# Interface mutations in a minibinder against allophycocyanin beta-18

The target was the bacterial allophycocyanin beta-18 subunit apoprotein.

Target sequence: MQDKLTSVAKNCDLTGSSLNREVVETLKEFLADGEKRVQVAGVIGSNAAEIVKTAVSLLFQEYPELVSPGGNAYTTRRYNMYVRDMNYFLRYCSYAIVAGDASVLDERLLAGLRDTFNSLGIPLGPTARSIQLMKNIVKEKLVTAGMTNITFVDEPFDYVVREISETEI

Starting binder: MDPKKMKKRLKELVKNPLFPGALPKYALVIVKGTVRGLERLEDYVDPDDEELVKEFKKMLRSTQELVEVLEEEIEEVEEEEAEQ

Computed backbone of the complex, before any changes:
């Protein structure tokens, strides 16, 4: 996907026009959002272990059968695969937050993640739920840190949930 | 950037066992690309609008300073890893 700056340059070339004040103000807002996105990613990075630990606990409260005998996460090995995969998804979402547009990174990278994920044999429903839980925990930590106007944080988590969870609607 | 090269680079970052330490390096790639895009767009600013030129240059400088911040953060992380 073309980035916003390339699109602006292309439009100027196509229309033969200079950048006007309105476009420059829009670029300022885009860049201010970029700085906030880096700050958000920093908060996620500093709290990654706690975010995953909390999300794992909540996931298994909602899906106790996964950690019961015969459940998909019953053994220590399978449990650790859930923790590992949640760390991968949190990392992916953090990178997408910094990029400012998950679709720039999307069809080839997410397809690669889906292929890797399917080969690991973890159920898609609980996986989608774990990503939603991590989103909620991230937002709580950002609010606690005093940040506002953070709805853009939803985008990468919601995008990944849609892409891996073809049966969730 | 070449989508195949970007995908390979991001897969390498995702698989990095030092997961939190890779995030600043990824952010640096994105912000450096943003600086290059703004430098390209500077040519499209009407030179006769002196206030707009000044505003655009401020915007470019602010983004360049973000690159410097990220480079310092990465250097600090690498120094801490070398000490361990």

All structures and outcomes were computed rather than measured, with each effect judged by comparing predicted interfaces.

## 1. Leu18 and Asp43

The first variant had phenylalanine in place of Leu18 and glutamate in place of Asp43; neither original residue touched the target consistently. Predicted binding was greatly improved, and this became the current lead. Phe18, in a loop, packed against target Gly45, Ala48, Leu90 and Arg91, with a backbone hydrogen bond to Arg91. Glu43 made no lasting contact, so the aromatic ring was the likelier cause, although it was not tested alone.

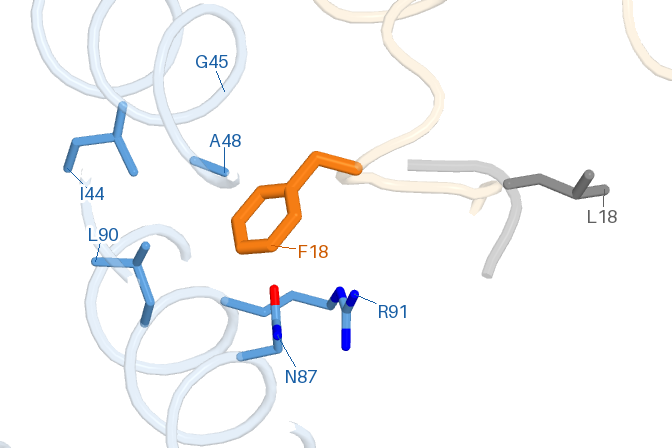
Phenylalanine (orange) in place of Leu18 (gray, old binder overlaid), with target residues including Ala48, Leu90 and Arg91 (blue). Here and below, any dashes link polar atoms that lie close in one sampled model; only those that persist from model to model count as bonds in the text.

## 2. Phe19 and Val45

Methionine was put in place of two loop residues: Phe19, which touched target Ala41, Gly45, Arg91, Ser94 and Tyr95, and Val45, which touched target Leu19. Predicted affinity was lower. Met45 preserved its contact, but Met19 retained only target Ala41 and Ser94, suggesting that a flexible chain covered this surface less well than a ring.

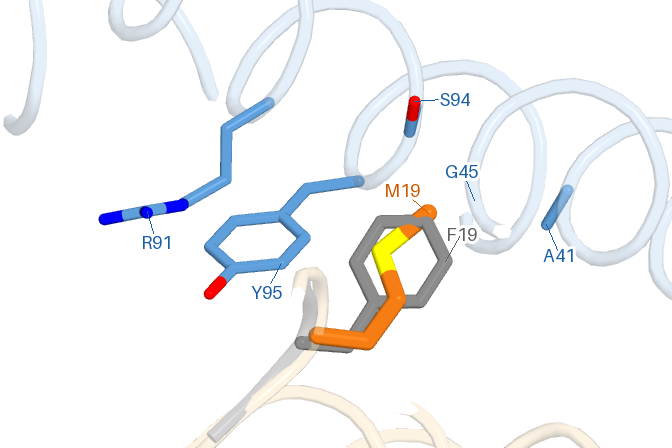
Methionine in place of Phe19, with target Ala41, Arg91, Ser94 and Tyr95.

## 3. Leu13

This variant carried alanine in place of Leu13, a helix 1 residue that only grazed target Ala41. Predicted binding was sharply reduced. Ala13 brushed target Gly42, while binder Ile30, Leu38 and Leu41 each lost a contact. The leucine may have supported the binder's own helical arrangement.

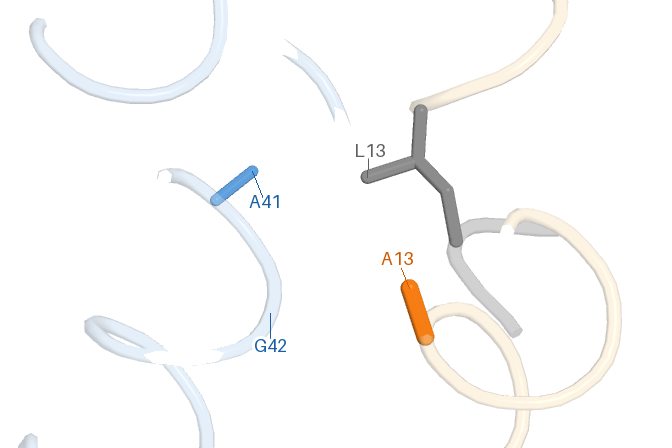
Alanine in place of Leu13, with target Ala41 and Gly42.

## 4. Gly37

Phenylalanine was introduced in place of Gly37, which lay in helix 2 in light contact with target Leu5. The variant had lower predicted affinity. The ring reached target Leu5 and Ala9, but binder Leu38 and Arg40 lost their contacts with those residues. Its bulk probably displaced existing packing.

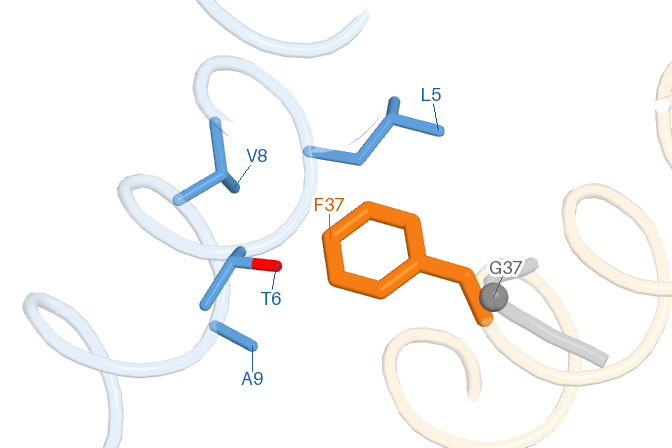
Phenylalanine in place of Gly37, with target Leu5 and Ala9.

## 5. Tyr44

Arginine was tested in place of Tyr44, a helix 2 residue that packed against target Cys12, Asp13 and Leu19 and hydrogen-bonded to Asp13. Predicted binding was essentially unchanged, and the current lead was kept. Arg44 retained the Cys12 contact and a backbone hydrogen bond with target Leu19. Its salt bridge to Asp13 may have offset the lost ring contacts.

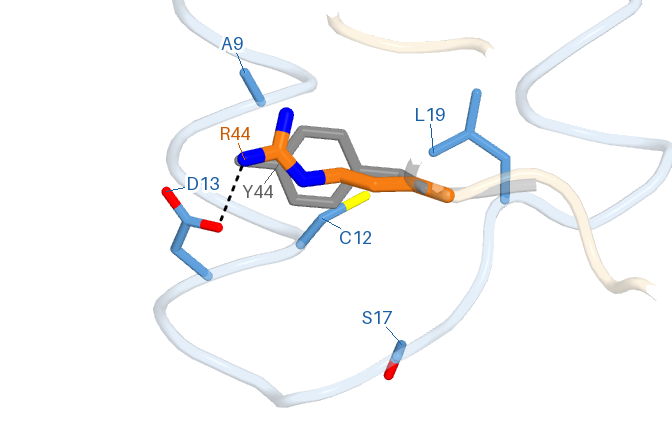
Arginine in place of Tyr44, with target Cys12, Asp13 and Leu19.

## 6. Met1, Phe18 and Tyr26

This variant combined glycine in place of Met1, leucine in place of Phe18 and isoleucine in place of Tyr26. The original residues had touched, respectively, target Leu31 and Glu35, the patch around Leu90, and Ala99. Predicted affinity was much lower. Gly1 had no stable partner, Leu18 reached only target Ala48, and Ile26 met target Tyr95. Losing the Phe18 ring plausibly contributed, but the effects could not be separated.

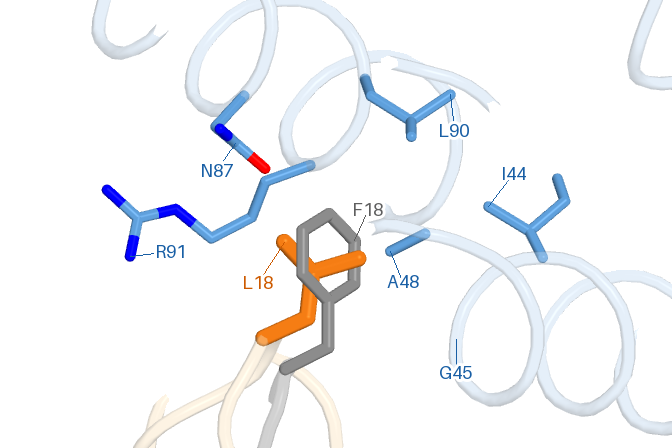
Leucine in place of Phe18, with target Gly45, Ala48, Leu90 and Arg91.

## 7. Tyr26

The only mutation was methionine in place of Tyr26, which rested on target Ala99 from helix 2. Predicted binding was improved, making this the current lead. Met26 packed against target Tyr95, perhaps because its flexible, sulfur-containing chain suited that aromatic ring.

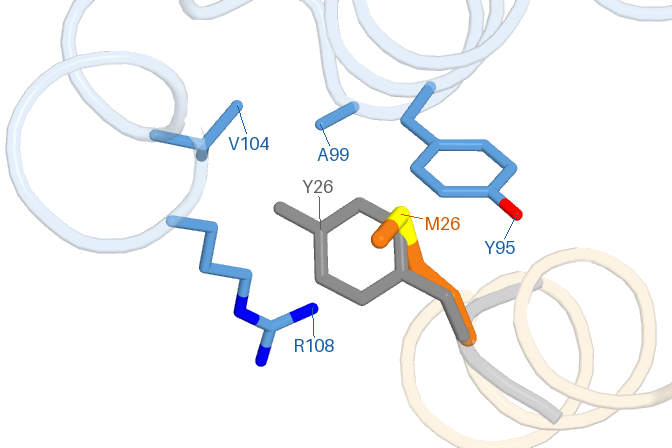
Methionine in place of Tyr26, with target Tyr95 and Ala99.

## 8. Asp2, Phe18 and Glu55

The mutations were arginine in place of Asp2, leucine in place of Phe18 and glutamine in place of Glu55. Asp2 had made a backbone hydrogen bond to target Glu35, Phe18 had covered the target's Leu90 patch, and Glu55, in helix 3, had formed salt bridges with target Arg21 and Lys28. Predicted binding was greatly reduced. The binder shifted, leaving Arg2 without a steady partner, Leu18 against target Tyr88 and Gln55 scarcely in contact. Loss of both the ring and the salt bridges may have contributed.

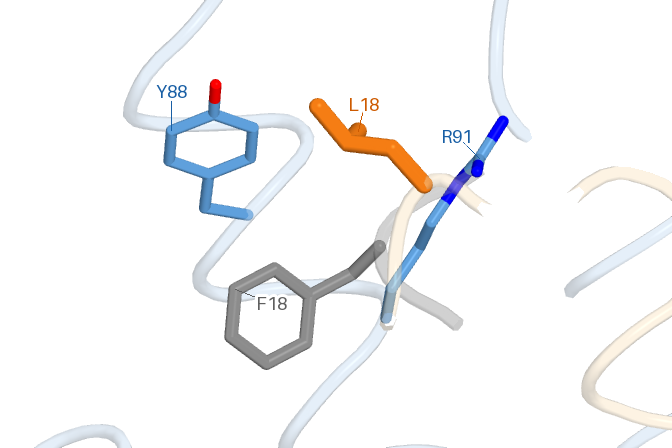
Leucine in place of Phe18 (old binder overlaid), with target Tyr88 and Arg91.

## 9. Ile30

Helix 2 received tryptophan in place of Ile30, which had contacted target Val98. Predicted affinity was far lower. Trp30 touched target Phe30, Leu31, Gly34 and Ala99 and made a backbone hydrogen bond to Gln2. However, the binder's N-terminus lost contacts with target Glu35, and binder Phe19 lost target Arg91. Accommodating the large ring apparently disturbed the wider interface.

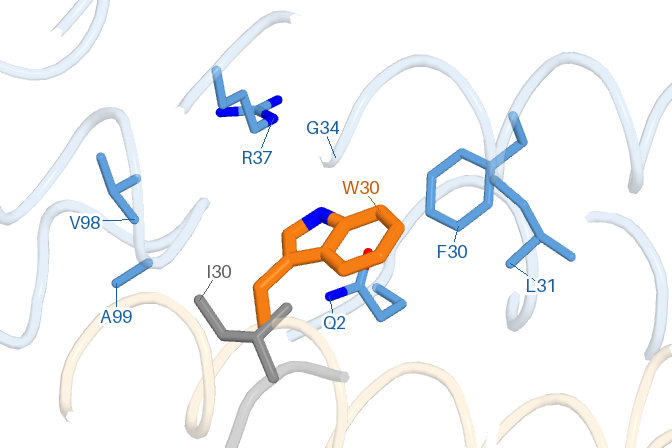
Tryptophan in place of Ile30, with target Gln2, Phe30, Leu31 and Val98.

## 10. Phe19 and Leu52

Glutamine in place of Phe19 was paired with tryptophan in place of Leu52. Phe19 had touched target Ala41, Gly45, Arg91 and Ser94, and Leu52, in helix 3, had touched target Asn20, Arg21 and Val24. Predicted binding was severely reduced. The binder could not be placed reliably, so no contacts were available to explain the result.

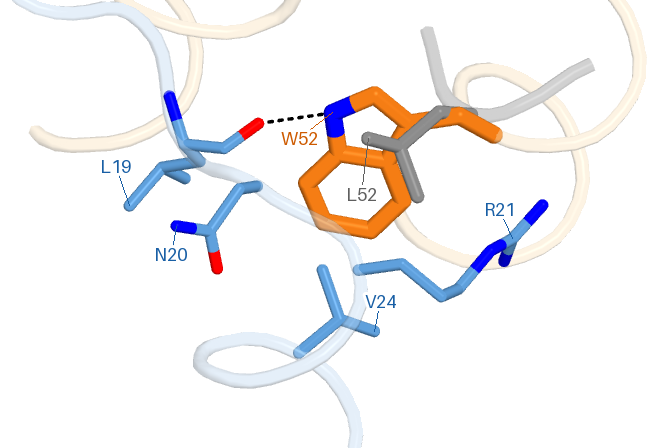
Tryptophan in place of Leu52, with target Asn20, Arg21 and Val24.

## 11. Leu10 and Phe19

This variant had phenylalanine in place of Leu10, which met target Val38 from helix 1, and aspartate in place of Phe19, which covered the target's Ala41 patch. Predicted affinity was much lower. The binder moved, Phe10 had no persistent contact, and Asp19 made only a backbone hydrogen bond to target Arg91. A small charged group probably suited this patch poorly, though Phe10 may also have contributed.

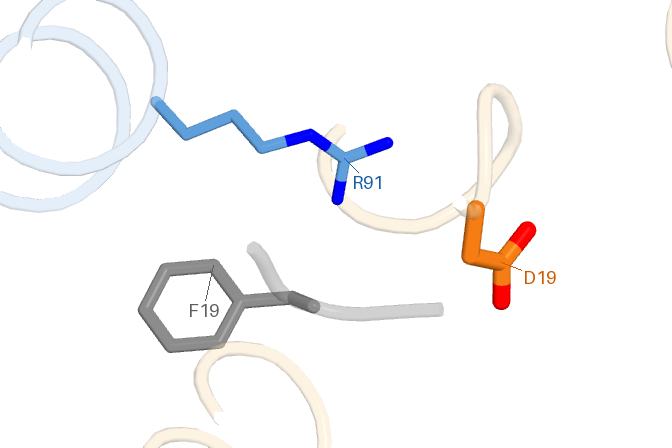
Aspartate in place of Phe19 (old binder overlaid), with target Arg91.

## 12. Tyr44

Valine was tried in place of Tyr44, which contacted target Cys12, Asp13 and Leu19. Predicted affinity was about the same, and tyrosine was retained. Val44 lost target Asp13 but kept the other packing and the backbone hydrogen bond with Leu19. Tyrosine, arginine and valine all shared that bond, which may have mattered more than the side chain.

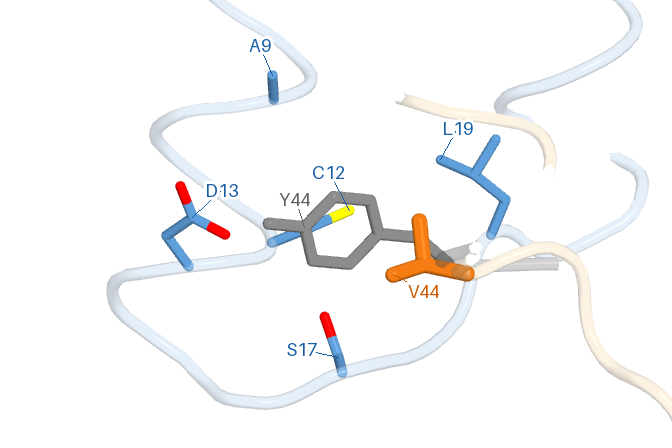
Valine in place of Tyr44, with target Cys12, Asp13 and Leu19.

## 13. Asp2 and Asn16

Proline in place of Asp2 was combined with leucine in place of Asn16. Asp2 had a backbone hydrogen bond to target Glu35, and the loop residue Asn16 lay against target Gly45. Predicted binding was strongly reduced. Leu16 touched target Gly42 and Gly45, while Pro2, lacking an amide hydrogen, lost the bond. These modest contact changes did not clearly explain so large an effect.

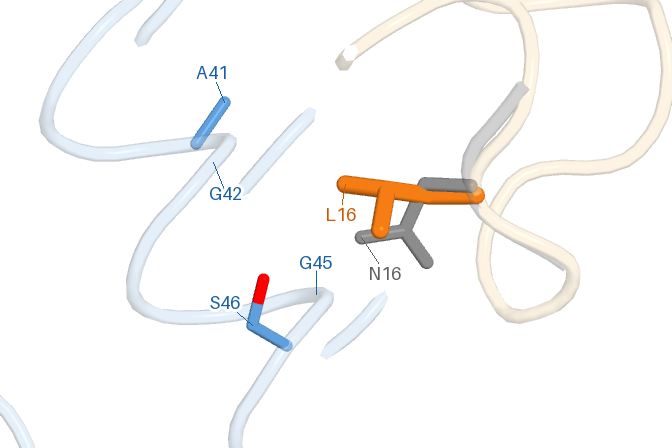
Leucine in place of Asn16, with target Gly42 and Gly45.

## 14. Pro20, Ala22 and Ala27

This variant carried lysine in place of Pro20, glutamate in place of Ala22 and isoleucine in place of Ala27. Pro20 had grazed target Arg91 from the loop; in helix 2, Ala22 had touched target Tyr95 and Ala27 had no regular partner. Predicted affinity was higher, and the variant became the current lead. Glu22 added a hydrogen bond to target Tyr95 and a salt bridge to Arg108, while Ile27 packed against target Val38 and Val98. Lys20 lay against target Arg91 despite their like charges. Together, the gains apparently outweighed the loss of bonds from binder Asp2 and Arg9 to target Glu35.

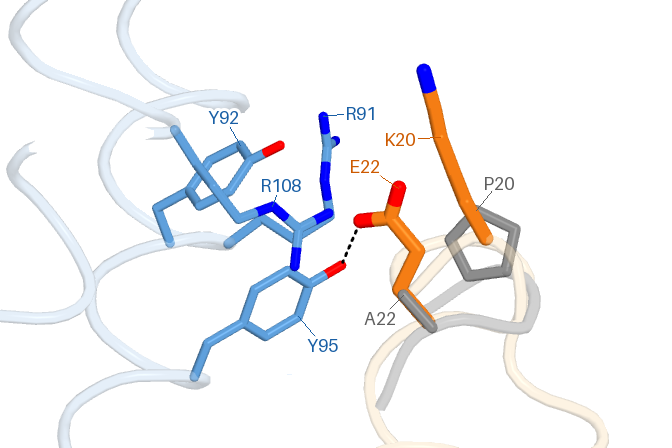
Glutamate in place of Ala22 and lysine in place of Pro20, with target Arg91, Tyr95 and Arg108.

## 15. Ile30 and Leu41

Helix 2 received leucine in place of Ile30, which now touched target Met1, and tyrosine in place of Leu41, which touched target Leu5, Val8, Ala9 and Leu27. Predicted binding was effectively unchanged, so the current lead stood. Tyr41 kept that packing, reached target Leu19 and hydrogen-bonded to the backbone of Leu5 and Ala9. Leu30 made only glancing contacts and binder Ile27 lost target Val38, so gains and losses may have cancelled.

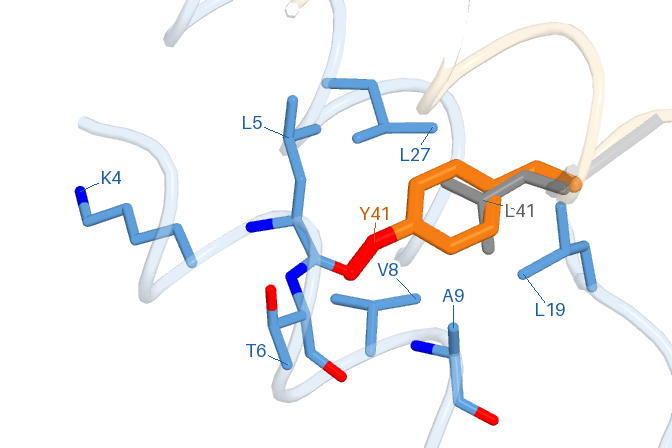
Tyrosine in place of Leu41, with target Leu5, Val8, Ala9, Leu19 and Leu27.

## Final design and target preferences

Variant 14 was the best overall, with much higher predicted affinity than the starting binder. It carried the new residues Phe18, Lys20, Glu22, Met26, Ile27 and Glu43.

Final binder: MDPKKMKKRLKELVKNPFFKGELPKMILVIVKGTVRGLERLEEYVDPDDEELVKEFKKMLRSTQELVEVLEEEIEEVEEEEAEQ

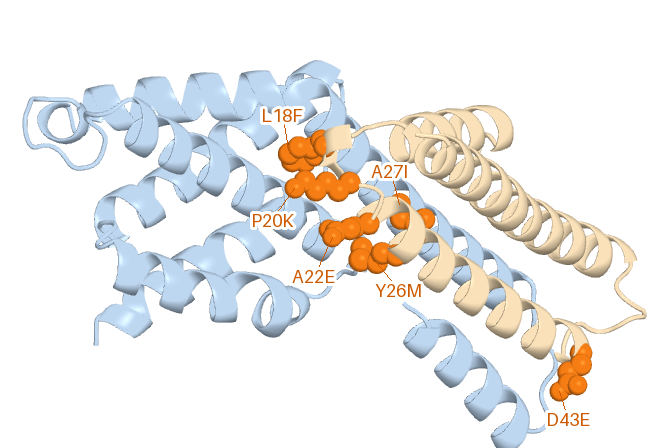
The final complex, with the target pale blue, the binder pale orange and mutated side chains as orange spheres.

The predictions favored aromatic rings at binder positions 18 and 19, covering target Ala41, Gly45, Ala48, Leu90 and Arg91. Every variant lacking one of them had lower predicted affinity, although other mutations were always involved. Around target Tyr95 and Val98, the favored design used hydrophobic residues at binder positions 23, 26 and 27, with an acid at 22 facing target Arg108. Binder Leu38, Leu41, Leu52, Phe56 and Met59 supplied nonpolar packing on the target's N-terminal region, and binder Glu55 paired with target Arg21 and Lys28. Position 44 tolerated varied side chains while keeping its backbone hydrogen bond.

The predictions disfavored large aromatic residues at binder positions 30 and 37, where new contacts came at the expense of existing ones, and shortening binder Leu13, even though it hardly touched the target.